# Designing a minibinder against a Nocardia DUF4913 protein

The target is a DUF4913 domain-containing protein from Nocardia: MTAPAAPKPHFRSVGAFVERWLLPTLAGKRAAAGGGSGRVWCPEWWRHPQVAVRLTALWLTWEAARASGTADAMSTWWLHHADPHLRVLCDADNGPMYRCTTRHHDLPPYPSEPVPPGWFDDE

The starting design is a 77-residue minibinder with three helices: SEEEEAKEMKEFAEEIYKEFEKYLKKKGLEGKLSEEELFFAFLEFAKEYLKKKGLAEGLDENELAVYIAFLFVAANQ

Predicted structure:
Amino acid sequence: MTAPAAPKPHFRSVGAFVERWLLPTLAGKRAAAGGGSGRVWCPEWWRHPQVAVRLTALWLTWEAARASGTADAMSTWWLHHADPHLRVLCDADNGPMYRCTTRHHDLPPYPSEPVPPGWFDDE
Amino acid sequence: SEEEEAKEMKEFAEEIYKEFEKYLKKKGLEGKLSEEELFFAFLEFAKEYLKKKGLAEGLDENELAVYIAFLFVAANQ
Repeated sequence: MTAPAAPKPHFRSVGAFVERWLLPTLAGKRAAAGGGSGRVWCPEWWRHPQVAVRLTALWLTWEAARASGTADAMSTWWLHHADPHLRVLCDADNGPMYRCTTRHHDLPPYPSEPVPPGWFDDE
Repeated sequence: SEEEEAKEMKEFAEEIYKEFEKYLKKKGLEGKLSEEELFFAFLEFAKEYLKKKGLAEGLDENELAVYIAFLFVAANQ
């Protein structure tokens, strides 16, 4: 069996998805500088590795949901993918963008000792 | 037709997903992954599977990732 053709993606990249669809679609209370209730969003979100990875997952599952043709696909996408990721990403106290109320701020990585070779099954 | 194309996609997706389930069992991960972990694991598995079979030709990395997302949804409906 040869590989069947898939629909072309609606957005060519996670960047296009976020800027053209996700951000215009989202709205809500934004946290002020120094904390408080509300969400935080970094204007250079792509500079946070966790943000980029989770938003890539949202873009890919959004593309699949849109192509699926089932009536509940987008509701499922919101409840199972978007809401859980955004809860983490936009958390003003503990999220990866928590310092970025007005501009981007890098965060240092968590520390780690080198994992001994073979400690995990690397195959 | 759209119906024939959807059937072909589902059959192809189910074939790959069956191989993915064998891979998870071999790795001792059967039943141990959340939906999110399962999606990302499938993404990585299917990338290698399709590349080894010469079925990823002409797709950049973003196009391939989207195609695999379509396969994931098709196999799990």

The site has a helical part and a loop part. The target's helices supply a mostly nonpolar surface made of W59, L60, T61, E63, A64 and A67, along with the histidines H80 and H85. Its N-terminal tail supplies M1 through P7, a stretch rich in alanine and proline, followed by P9, R12 and S13.

All structures and binding effects described here are computed, and none has been checked by experiment. Each mutant is compared with the reference, meaning the best design so far. At first that is the starting design, which has no reliably modeled position on the target.

## The binder's helices and loops

The first mutant pairs F39T in helix 2 with V66I in helix 3, and the combination is expected to hurt. It trades a large aromatic side chain for a small polar one and lengthens a branched hydrophobic one by a carbon. Neither design docks convincingly, so contacts cannot explain the loss, and neither mutation can be singled out.

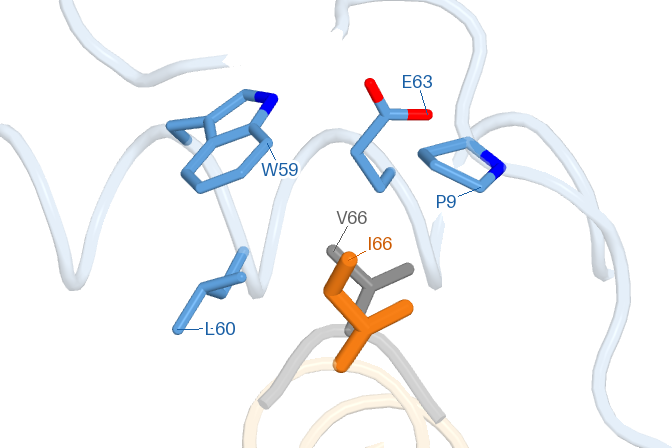
Binder mutation V66I, with the old side chain in gray, the new one in orange, and target residues P9, W59, L60 and E63 in blue. Here and below, any dashes link polar atoms that lie close in one sampled model; the text goes by what most predictions agree on, which may be fewer bonds.

Combining E36S in the binder's helix 2 with E63Y in its helix 3 is predicted to make little difference. Two negative charges give way to a small hydroxyl side chain and an aromatic ring, but the binder's placement stays uncertain. The pair is not kept.

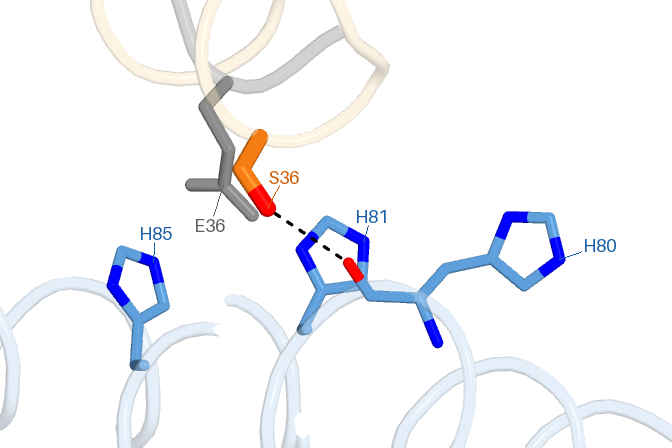
Binder mutation E36S with target H80, H81 and H85.

E36K on its own is predicted to be tolerated, with no gain. Lysine reverses the charge at this helix 2 position, and there is still no dependable model of the complex in which to judge its partners.

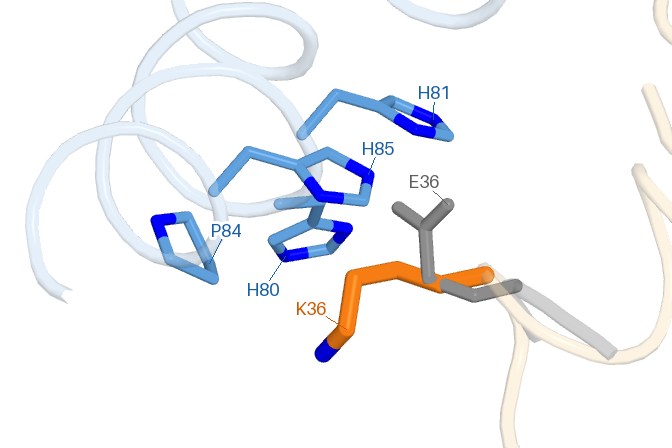
Binder mutation E36K with target H80, H81, P84 and H85.

For A69Q, in helix 3, the predicted effect is negative. Glutamine is much longer and more polar than alanine, so the position may be short of room or prefer a nonpolar group. With neither design reliably placed, that is only a guess from chemistry.

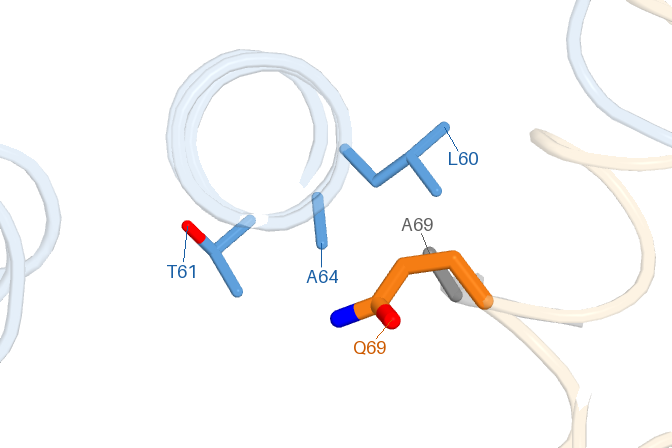
Binder mutation A69Q with target L60, T61 and A64.

L29E, in the loop between the binder's first two helices, is expected to be neutral. Replacing a hydrophobic side chain with a charged one leaves the docking as unresolved as before, and leucine stays.

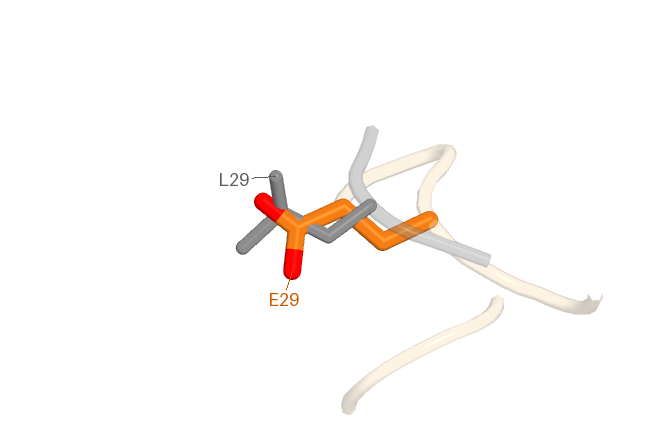
Binder mutation L29E, with no target residue near enough to draw.

E8D, in helix 1, brings no appreciable predicted change. Aspartate keeps the negative charge on a side chain one carbon shorter, and the binder still lacks a clear position on the target.

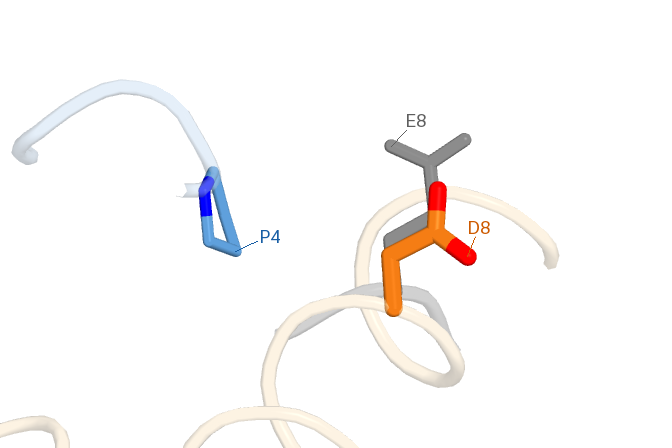
Binder mutation E8D with target P4.

At the binder's C-terminus, Q77N is predicted to neither help nor hurt. This is another shortening by one carbon, now preserving an amide. There are no trustworthy contacts to compare, and the starting design remains the reference.

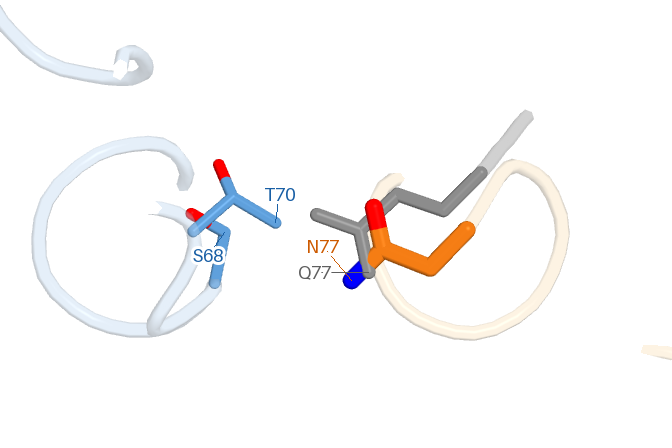
Binder mutation Q77N with target S68 and T70.

## The target's N-terminal tail and the surface around A64

F70H, in helix 3, gives a large predicted gain. The binder now takes up a well-defined position, with its H70 resting against target P7 and A64. One side chain thus touches both parts of the site, the tail and the helical surface.

Histidine keeps a flat ring that can lie against proline and alanine, but it is smaller and more polar than phenylalanine. It may fit this junction better, or cope better with partial exposure to water. Both ideas are inferences, since F70 has no reliable contacts for comparison. This mutant becomes the reference.

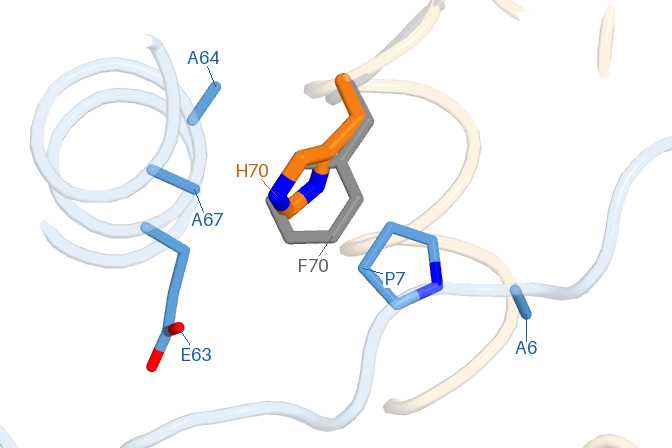
Binder mutation F70H with target A6, P7, E63, A64 and A67.

The next mutant carries F40A in helix 2 and Y67F in helix 3, and it is predicted to be advantageous. Binder F40 lies against target V53 and A57, whereas the alanine that replaces it makes no lasting contact. Binder Y67 hydrogen-bonds to the backbone of target P4 and touches A6 and P7. Phenylalanine gives up that bond, and its ring sits against all three residues.

The design therefore improves despite losing a hydrogen bond and some hydrophobic contact. A plain ring may suit the nonpolar tail better, or removing bulk at position 40 may let the binder settle more comfortably. The mutations are not tested separately, so the credit stays with the pair, and both enter the reference.

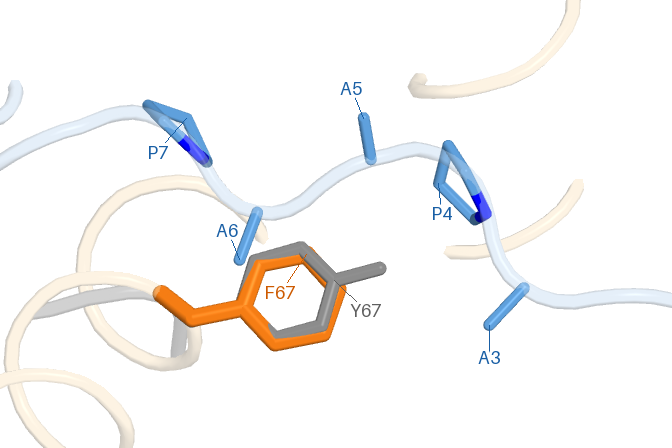
Binder mutation Y67F with target A3, P4, A5, A6 and P7.

F12I in helix 1, together with F67M in helix 3, is predicted to be severely damaging. In the reference, binder F12 covers target M1, A3 and P4, while binder F67 continues along P4, A6 and P7. With both rings replaced, the binder can no longer be placed with confidence.

Isoleucine and methionine are hydrophobic too, which suggests that shape matters here. Aromatic faces often pair well with proline rings and could give the tail a broad surface to lie on. Either mutation might account for most of the loss, and both phenylalanines stay.

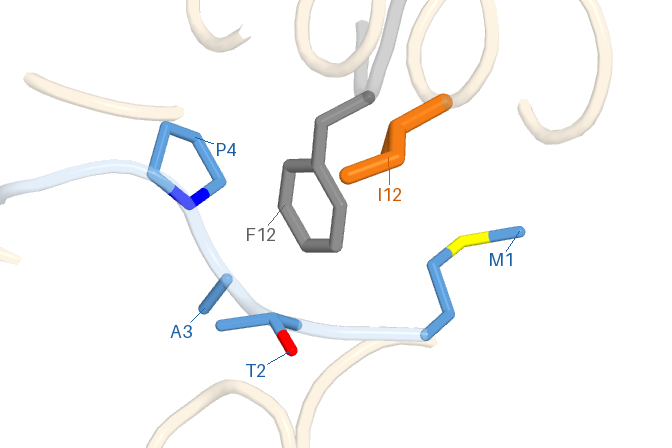
Binder mutation F12I with target M1, T2, A3 and P4.

V73A, about a turn along helix 3 from position 70, is expected to help. The binder's valine sits against target A64, while alanine only grazes it. The gain thus comes with less contact at the mutated position, and the contacts alone do not explain it.

One possibility is that branched valine slightly crowds the target helix. Another is that alanine, which favors helical structure more strongly, steadies the end of helix 3. V73A joins F40A, Y67F and F70H in the reference.

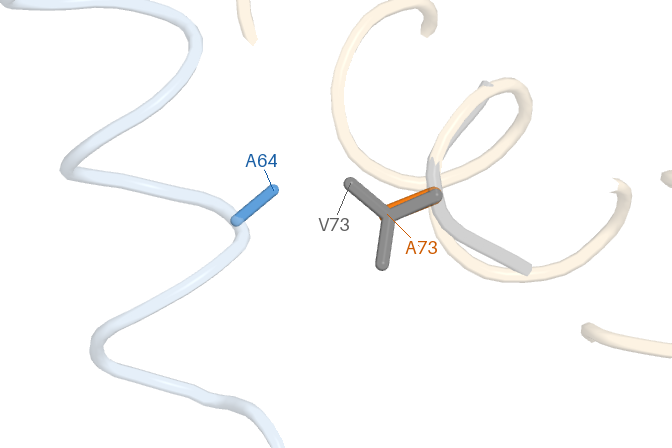
Binder mutation V73A with target A64.

H70N revisits helix 3 and produces a predicted loss. Asparagine touches target P7 and A64 just as histidine does, so the difference is not a change of partners. Its small amide probably offers them less surface than a ring.

Of the three residues seen at binder position 70, phenylalanine has a ring without polarity, asparagine has polarity without a ring, and histidine has both. A preference for a compact, polar ring would fit all three results. H70 is retained.

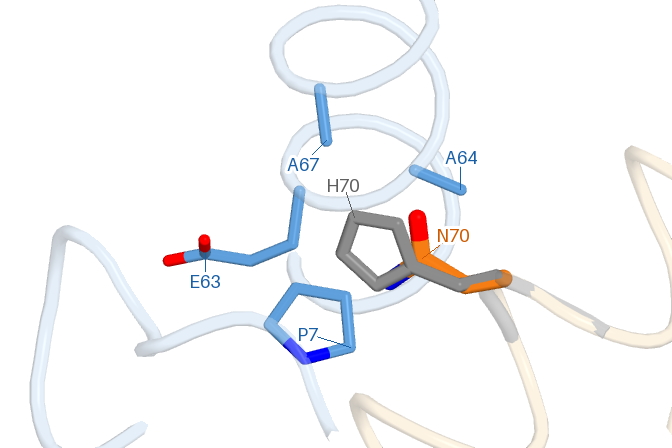
Binder mutation H70N with target P7, E63, A64 and A67.

## Binder helices 1 and 2, and the loop beside target A3

Y23E, in helix 1, leaves predicted binding about where it was. Neither tyrosine nor glutamate stays in touch with the target, which probably explains why such a big change in chemistry matters so little. The reference is unchanged.

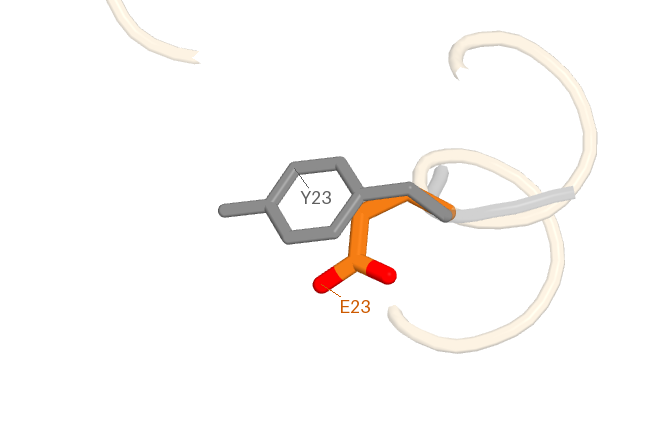
Binder mutation Y23E, with no target residue close enough to show.

E37Q in helix 2 and L55D in the following loop are predicted to be tolerated as a pair, without benefit. Binder position 37 has no persistent target contact in either form. Position 55 lies against target A3 whether it holds leucine or aspartate, which suggests that this contact does not demand a large hydrophobic group. Neither mutation is carried forward.

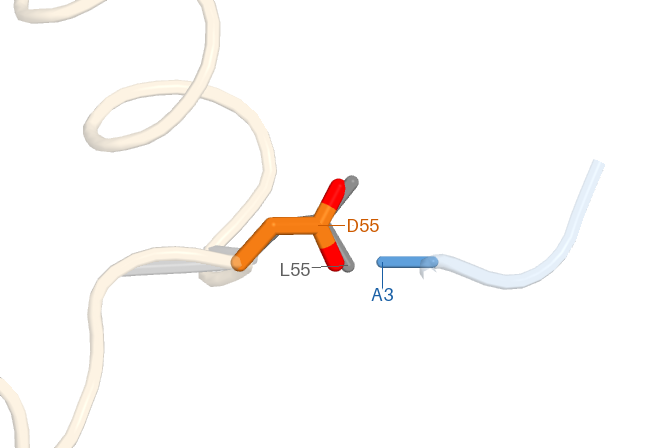
Binder mutation L55D with target A3.

The predicted effect of I16V, in helix 1, is neutral. The side chain loses a carbon and has no consistent contact with the target before or after. Elsewhere, binder L43 comes to rest against target L60, but the added contact brings no clear advantage, and the reference keeps I16.

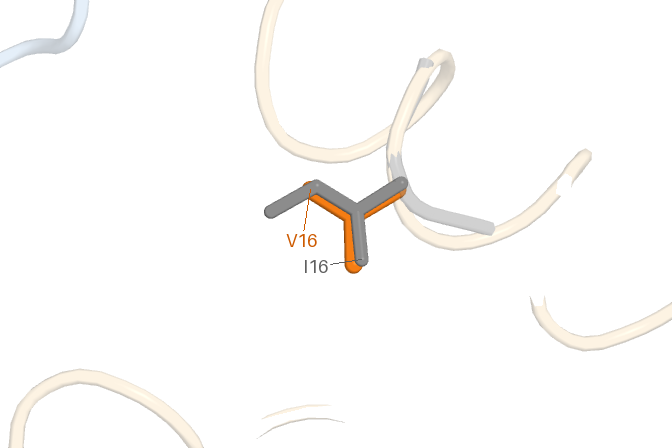
Binder mutation I16V, with no target residue within drawing range.

## Binder helix 3 opposite target L60

A69V, in helix 3, is expected to hurt badly. Both alanine and valine touch target L60, but the surrounding interface changes. Binder F39 loses its contacts with target L60 and T61, while binder D60 gains a salt bridge to target R12.

A plausible reading is that valine's two extra methyl groups act as a wedge, shifting the binder and lifting F39 away, and that the new salt bridge cannot compensate. The earlier predicted loss with A69Q also fits a position with little spare room. Alanine stays.

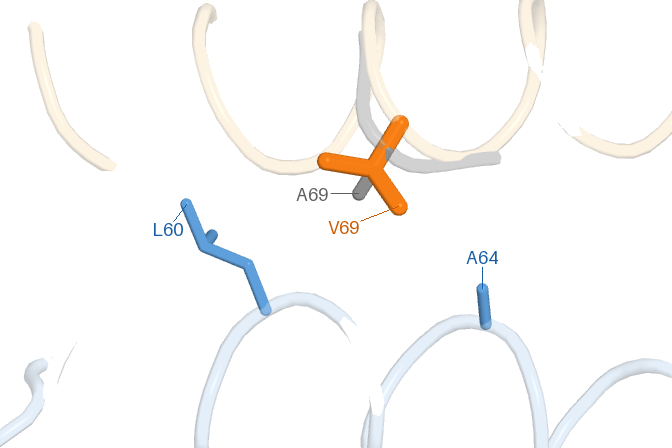
Binder mutation A69V with target L60 and A64.

## The whole interface

The best design overall carries F40A, Y67F, F70H and V73A: SEEEEAKEMKEFAEEIYKEFEKYLKKKGLEGKLSEEELFAAFLEFAKEYLKKKGLAEGLDENELAVFIAHLFAAANQ

It shows a large predicted gain over the starting design, and its interface is modeled with confidence.

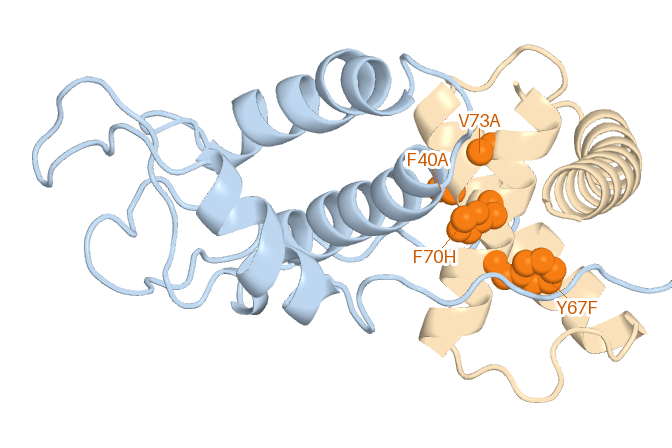
The whole final complex, with the target in pale blue, the binder in pale orange, and the side chains that differ from the start as orange spheres.

The predictions favor a binder that holds the target's tail and helical surface together. Along the tail, they favor aromatic rings at binder positions 12 and 67, which between them reach from target M1 to P7. Binder M9, E15, L55 and L59 also line this stretch, and binder E63 meets target P9. Where target P7 and A64 come together, histidine is the best of the residues tried at position 70.

Against the target helix, the predictions favor small side chains, with alanine at binder position 69 facing L60 and at position 73 beside A64. Alanine at position 40 is supported only in combination with Y67F. Binder F39 covers target L60 and T61, binder A65 also touches L60, and binder V66 meets target P9, W59 and E63.

Hydrogen bonds complete the modeled interface, running from binder E35 to target H80, from E36 to target H85, and from N62 to the backbone of target R12. Their importance is uncertain, since only E36 is mutated, and only before the binder has a defined position.

The changes to avoid, according to the predictions, are adding bulk at binder position 69, exchanging the H70 ring for an amide, removing both rings at positions 12 and 67, and combining F39T with V66I. This target appears to want flat rings along its proline-rich tail and small side chains where binder helix 3 approaches L60 and A64.